A lysine on one of its helices gives this face of molybdopterin adenylyltransferase, from Acidobacteriota, a conspicuous positive charge. Beside it lie small alanines and serines and a strand. The binder is a nanobody, with each chain numbered sequentially rather than by an antibody scheme. Every structure and outcome here is computed, and none rests on a binding measurement.

Target sequence, possibly one domain of the protein: MGEPLLRTAAVITVSDGCFQGTRVDGSGPLLARLLTESGFTVVCTVVVPDEIPTIAAALRASAKSASLVVTTGGTGLAPRDVTPEATMEVCTRMVPGLSELMRLDGAKQTPLAALSRGVCGTVKQTLILNLPGNPAGAVASLRTVLPLVPHALDLLAGKTEHAEPLES

Starting nanobody: QVQLQESGGGLVQAGGSLRLSCAASAADLDDYIMGWYRQAPGKERAAAAAAHGGYLVFAADSVKGRFTISRDNAKNTVYLQMNSLKPEDTAVYYCAADDTSDTDADYWGQGTQVTVSS

Here is the predicted structure of the unmutated complex.
Amino acid sequence: MGEPLLRTAAVITVSDGCFQGTRVDGSGPLLARLLTESGFTVVCTVVVPDEIPTIAAALRASAKSASLVVTTGGTGLAPRDVTPEATMEVCTRMVPGLSELMRLDGAKQTPLAALSRGVCGTVKQTLILNLPGNPAGAVASLRTVLPLVPHALDLLAGKTEHAEPLES
Amino acid sequence: QVQLQESGGGLVQAGGSLRLSCAASAADLDDYIMGWYRQAPGKERAAAAAAHGGYLVFAADSVKGRFTISRDNAKNTVYLQMNSLKPEDTAVYYCAADDTSDTDADYWGQGTQVTVSS
């Protein structure tokens, strides 16, 4: 299996209600639209329940096909909110500055942003971003970090213009 | 360690349906992300659908709503139900098992040809 193409994305909605069909997913489609408008090819959108093993499996499967994976939902304090835990199982390195920036900018809109447990991290050449479940918060959080994402993906792919082989 | 054998491929008319099977040996399906990948002529292999623990965890936009992944734990078998088939679905379809405890351990079947005629 080859490396995901640069500027490909997957969107994972984490919601028991959306999974069971009792709620309409308001966040996933908006995130996919924003990513498309920002130059990404969205290769997958999927809805999974609030279960660590299932969320982690969705993250791993998406990371094989996309260079950017975003989740929406499961980042709060409710008992079944476990997206950060699943994300930490999958990522080999965390990027705490991205999630901190999302919370900082979110706090300009509401102090409730401080209650988000969302994380950001990497696995192989894929960047994973946890976004809030509510549509406005998810879109705003993604907009906050999206200007940094192309450079982050270039670094993960090893695109450094100053790198040279050691002299023989 | 894990052996995978696909079956059920063949020639089918556009608009038709086909069910692929993937029999897994010596494996508890719950330990793996079970997926179907496909490689169309001249293209790179791409994921079509994947499941873990009976839940869909990946579906490519191009097959969403038309392909359904399922399993039979008693037979240790994963299925891909393909409906409303299009000529673009013509490809070799591969079953894969991704070990949830090891990020680099993938097992692959030999592939089965699906040809959708117009």

At the start, the binder's I33 in CDR1 and H52, Y55, V57 and F58 in CDR2 lie against the target, mostly along the helix that includes P53 through S65. The binder's framework residues D61 and K64 hydrogen-bond to target V43 and T45. In CDR3, D98 and D106 pair with the target's own K64, while T103 and D104 meet target K124. Each design is made from the working design, the best so far, and compared with it.

What happens when the binder takes H52→Y in CDR2? Predicted binding is weaker. Tyrosine rests on target P53 and A57 just as histidine does, and binder D61 gains packing against target V43 and C44. These contacts do not explain the decline, though the longer, hydroxyl-tipped ring may fit less comfortably. The working design keeps histidine.

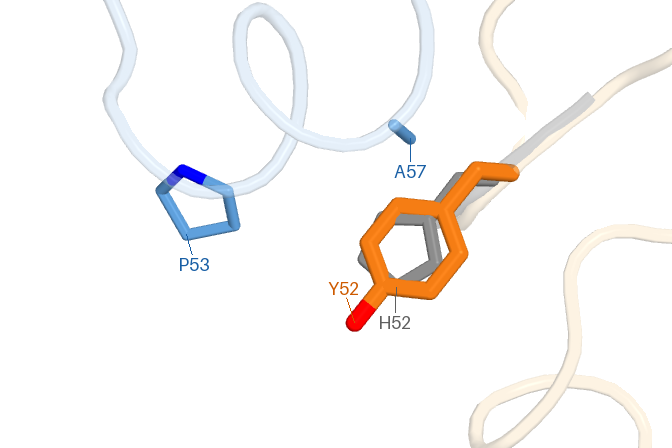
H52→Y beside target P53 and A57, with the old side chain gray, the new one orange and target residues blue. The close-ups each come from a single predicted structure, whose polar contacts are dashed; the text counts only contacts that most of the models share.

How does F58→Q, also in CDR2, fare? It ranks lower and is set aside. Phenylalanine covers target C44, A61, S62 and S65. Glutamine still packs against C44 and A61, and hydrogen-bonds to S65 and the backbone of A61. Binder D61 meanwhile trades its backbone bond with target V43 for a hydrogen bond to T45. The new polar bonds apparently cannot replace a flat ring spread over small residues.

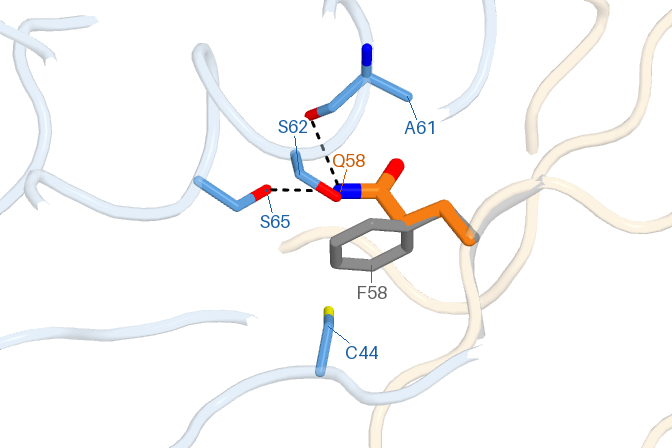
F58→Q with target C44, A61, S62 and S65.

Suppose Y55→G in CDR2 is combined with D104→E in CDR3: what follows? Computed binding goes down sharply, and neither mutation is kept. Tyrosine lies against target F19, P49 and T54, and glycine has no side chain to offer them. Glutamate retains aspartate's charge, yet the salt bridge to target K124 disappears. Losing an aromatic ring from a largely nonpolar patch is a plausible cause, but the two effects cannot be separated here.

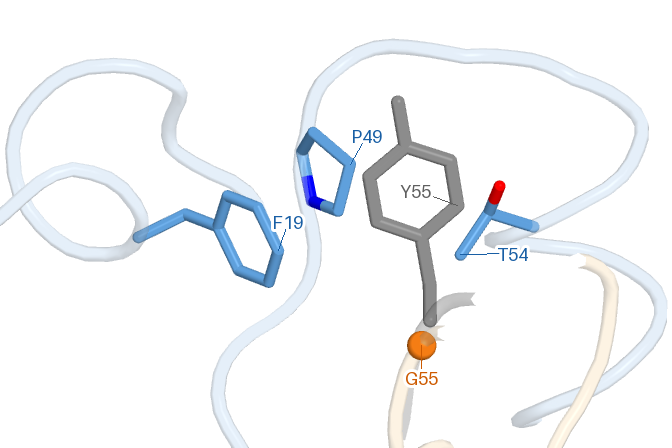
Y55→G with target F19, P49 and T54.

What does F58→Y do? This mutation is predicted to be very harmful, so phenylalanine stays. Tyrosine meets the same target residues, C44, A61, S62 and S65, and binder D61 adds packing on target V43 and C44. Nothing in those contacts accounts for the drop. Since the rings differ only by a hydroxyl, the site may lack room or a suitable polar partner for that group.

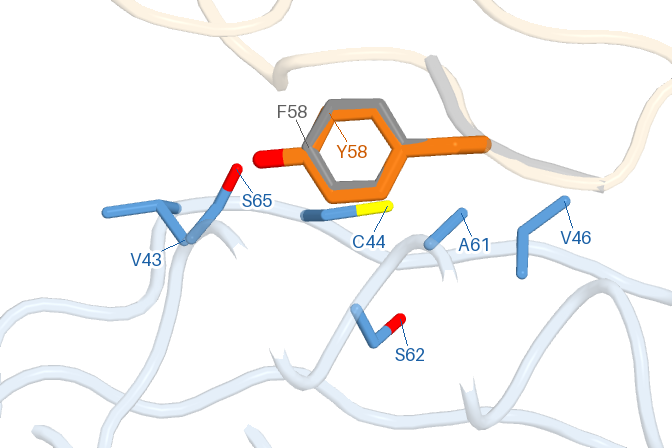
F58→Y with target V43, C44, V46, A61, S62 and S65.

In CDR1, what comes of I33→Y? The design is expected to be a much weaker binder and is discarded. Tyrosine touches target A57 and R60, as isoleucine does, but the nanobody settles into a different pose. Binder Y37 now meets target A61 and K64, and binder R45 bonds to that lysine's backbone, while binder Y55 leaves target F19, P49 and T54. The larger ring probably cannot fit against the helix without displacing CDR2.

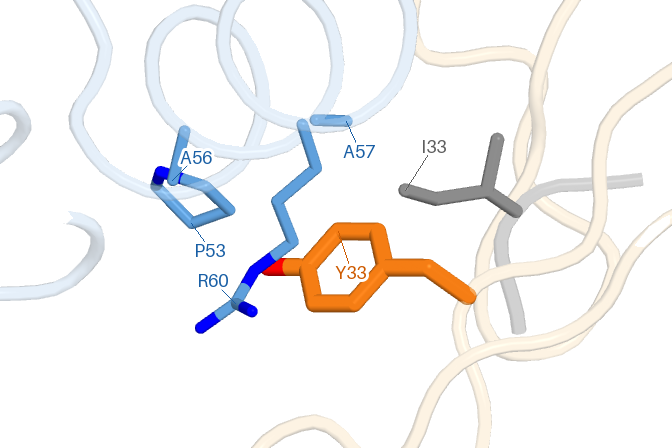
I33→Y with target P53, A56, A57 and R60.

Where does D98→Y in CDR3 leave the design? It ranks far lower, and aspartate is retained. The salt bridge to target K64 gives way to simple packing against that lysine. A ring can lie along a lysine's carbon chain but cannot balance its charge, and in this design the exchange appears costly.

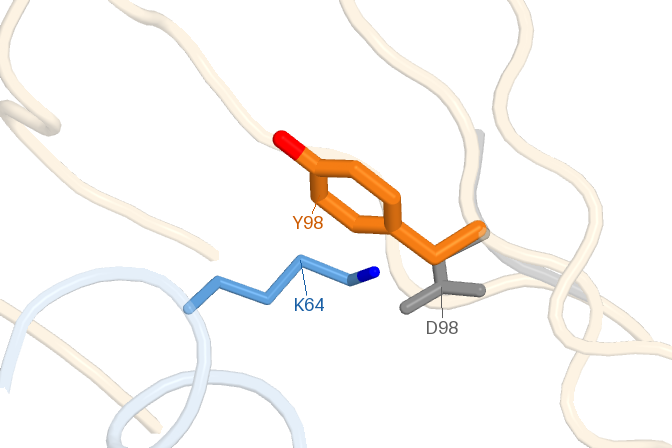
D98→Y beside target K64.

What is the effect of V57→A in CDR2 together with D104→S? Predicted binding is much weaker, and both are dropped. Valine packs on target A57 and A58, whereas alanine only grazes V48, T54 and A57. Serine gives up the salt bridge and hardly reaches target K124. The pose moves too: binder H52 loses target A57, and binder Y55 loses F19 and P49. New contacts from binder Y37 to target A61 and K64, and from binder E44 to target L5, do not compensate. Valine may help seat CDR2, though its role is not isolated.

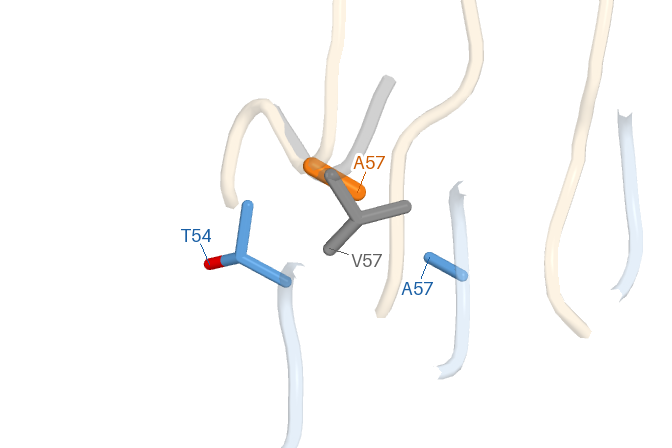
V57→A with target T54 and A57, the old binder laid onto the new pose.

How do D28→S in CDR1 and F58→L perform as a pair? Computed binding goes down steeply, leaving the working design as it is. Binder position 28 has no lasting target contact with either residue. Leucine keeps only target A61 from the phenylalanine's patch, and binder D61 again swaps its backbone bond with target V43 for a bond to T45. The lost coverage is the likelier cause, suggesting that position 58 needs a ring's breadth as well as nonpolar character.

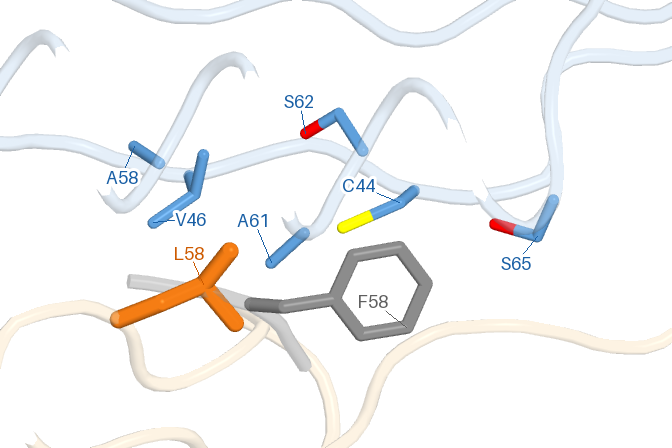
F58→L with target C44, V46, A58, A61, S62 and S65.

What about D98→N? It is predicted to be strongly harmful and is not adopted. Asparagine packs against target K64 but forms no salt bridge. Because it is nearly the same shape as aspartate, the result suggests that charge matters in this setting, and that a neutral amide offers little in return.

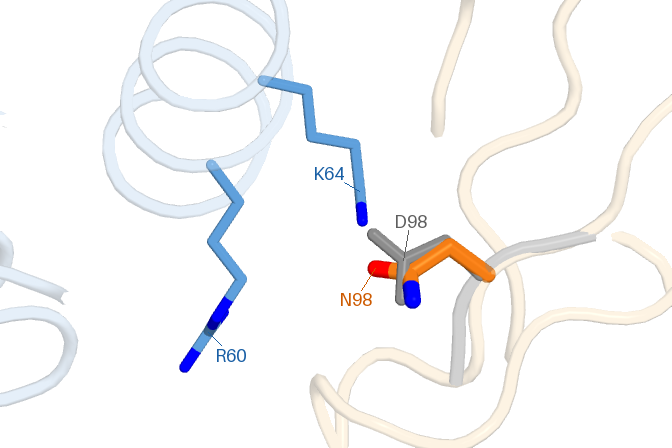
D98→N with target R60 and K64.

How does the binder respond to T103→P in CDR3? It ranks higher, and P103 enters the working design. Threonine takes part in a backbone hydrogen bond with target K124, while proline only brushes that residue. The contacts therefore do not explain the gain. Proline restricts backbone motion, so it may hold the loop in a useful shape.

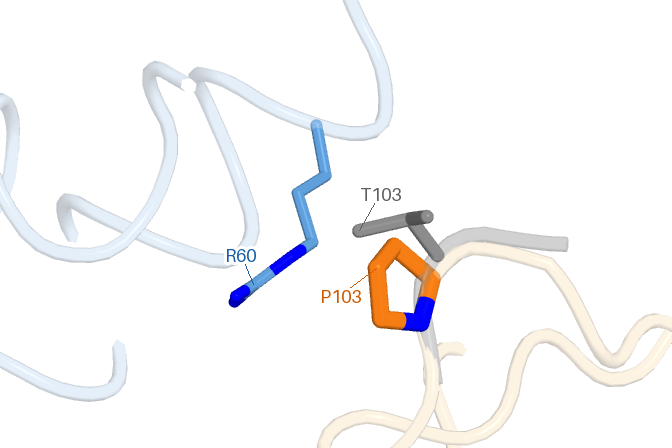
T103→P with target R60.

What results from D98→R and D106→L, both in CDR3? The design is expected to be a far weaker binder, and the pair is rejected. Both aspartates form salt bridges with target K64 in the working design. The variant has no reliable pose, so its contacts cannot be described. Removing both negative charges and placing a positive one near the lysine could well be unfavorable, but neither mutation can be blamed alone.

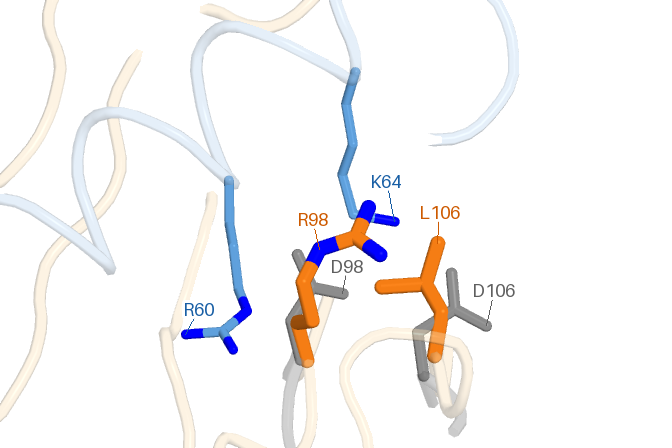
D98→R and D106→L with target R60 and K64, the variant laid onto the earlier design's pose.

What does G53→R in CDR2 bring? It is predicted to be harmless but no real help, so glycine remains. Glycine makes no sustained contact, and arginine merely skims target P53. The position seems to lie at the rim, with room for a long side chain but little for it to grip.

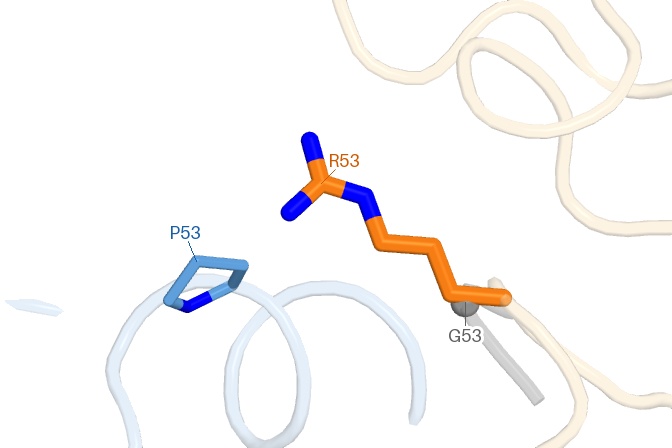
G53→R beside target P53.

How does D28→N fare alongside H52→F? The design ranks about level, and neither mutation is carried forward. Binder position 28 stays clear of the target. Histidine in the current working design packs on target A57, and phenylalanine reaches P53 as well. Set against the earlier tyrosine, this hints that a ring without a hydroxyl fits more easily, although the backgrounds differ and a second mutation is present.

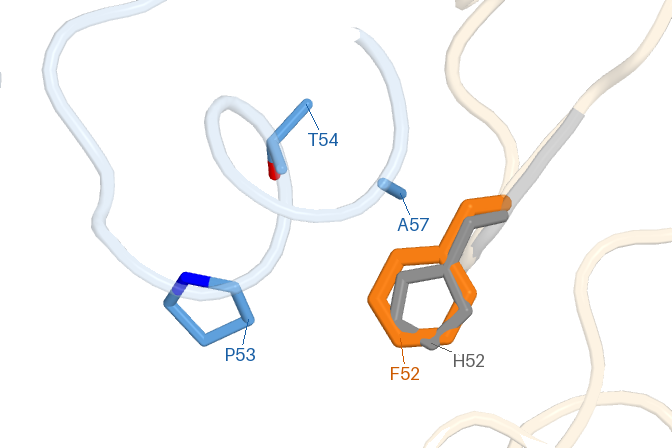
H52→F with target P53, T54 and A57.

What follows from A50→S in CDR2 with D104→T? Computed binding hardly moves, and the working design is unchanged. Alanine and serine both make only glancing contact with target A61. Threonine loses the salt bridge to target K124, so that bridge looks dispensable here, unless serine offsets its loss. This points tentatively to binder Y55 and V57 as the larger losses in the earlier pairs involving position 104.

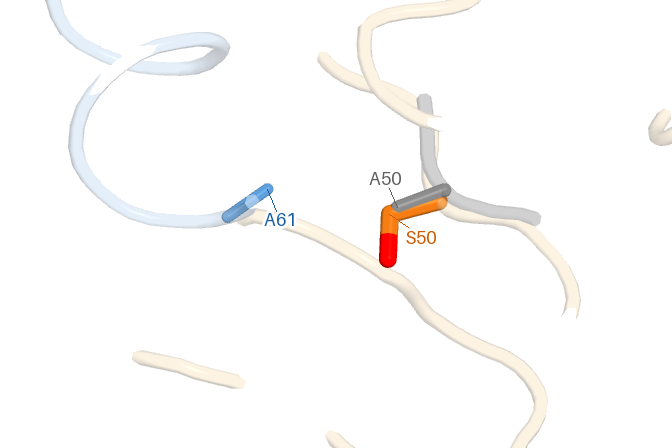
A50→S beside target A61.

And G54→K, in CDR2? Predicted binding is essentially the same, and lysine is not kept. Neither residue holds a contact with the target, so the added charge probably faces solvent.

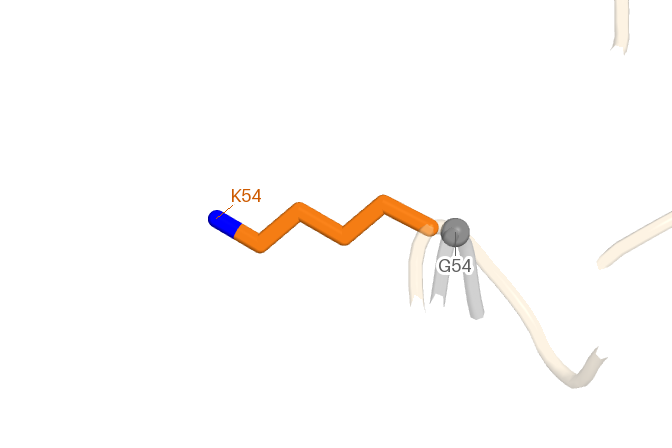
G54→K, with no target residue close enough to be drawn.

What do L56→V in CDR2 and S101→R in CDR3 do together? The pair is predicted to be helpful, and both join the working design. Leucine lightly touches target V46, V47 and V48, and valine just V46 and V48. Binder position 101 has no stable target contact before or after. Binder D61 gains packing on target V43 and C44, but that also occurs in designs that rank lower. The contacts offer no clear explanation, and neither mutation can claim the credit alone.

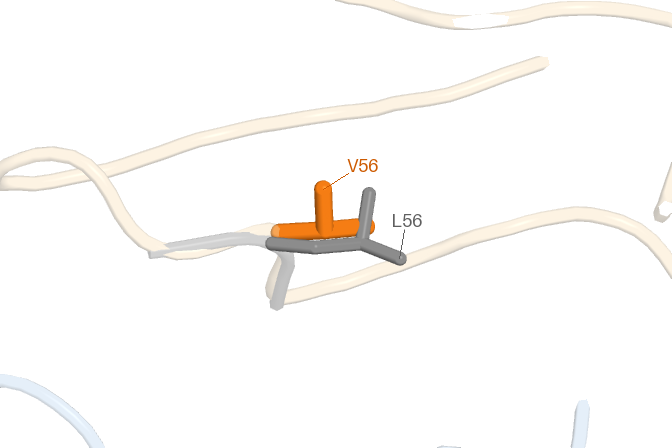
L56→V, with no target residue near enough to be drawn.

How does D98→L fare in this working design? It ranks about the same, and aspartate stays. Leucine keeps the packing on target K64 but loses the salt bridge, a loss that accompanies large drops with tyrosine and asparagine. The bridge is thus not always required. Leucine may suit the lysine's carbon chain better, or the mutations adopted since may make the loop more tolerant.

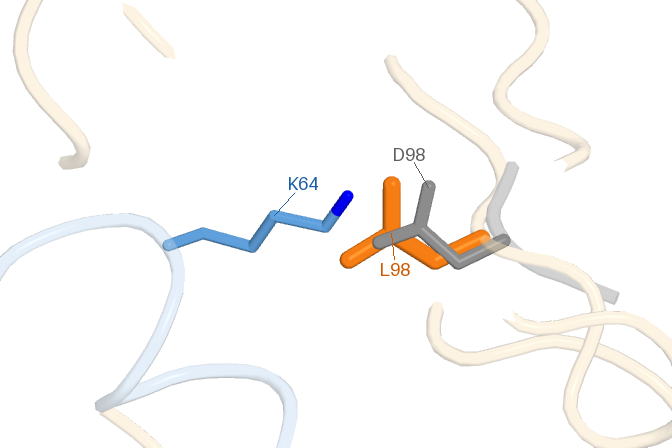
D98→L beside target K64.

The best design overall carries L56→V, S101→R and T103→P. It ranks far higher than the start, and its interface is predicted with confidence.

Final nanobody: QVQLQESGGGLVQAGGSLRLSCAASAADLDDYIMGWYRQAPGKERAAAAAAHGGYVVFAADSVKGRFTISRDNAKNTVYLQMNSLKPEDTAVYYCAADDTRDPDADYWGQGTQVTVSS

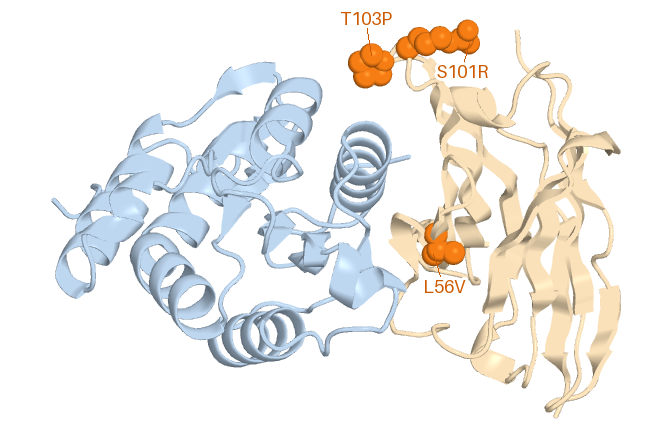
The whole final complex, with the target pale blue, the binder pale orange and side chains that differ from the start as orange spheres.

The predictions favor a binder that fits closely along the target's helix. Binder position 58 wants phenylalanine over target C44, A61, S62 and S65, rather than tyrosine, glutamine or, probably, leucine. Position 33 favors isoleucine over a bulky tyrosine against target A57 and R60, and position 52 accepts histidine or apparently phenylalanine, but not tyrosine. Binder Y55, on target F19, P49 and T54, and binder V57, on target A57 and A58, seem best left at full size, though each is tested only in a pair. The framework's D61 and K64 supply hydrogen bonds to target V43 and T45.

Facing target K64, the predictions support keeping binder D98 and D106. Leucine is tolerated at 98 in the final background, while tyrosine, asparagine and arginine paired with L106 are choices to avoid. The bridge from binder D104 to target K124 appears optional. Away from the close contacts, the predictions favor proline at binder position 103 and the combination of V56 and R101, while positive side chains at 53 or 54 add nothing evident.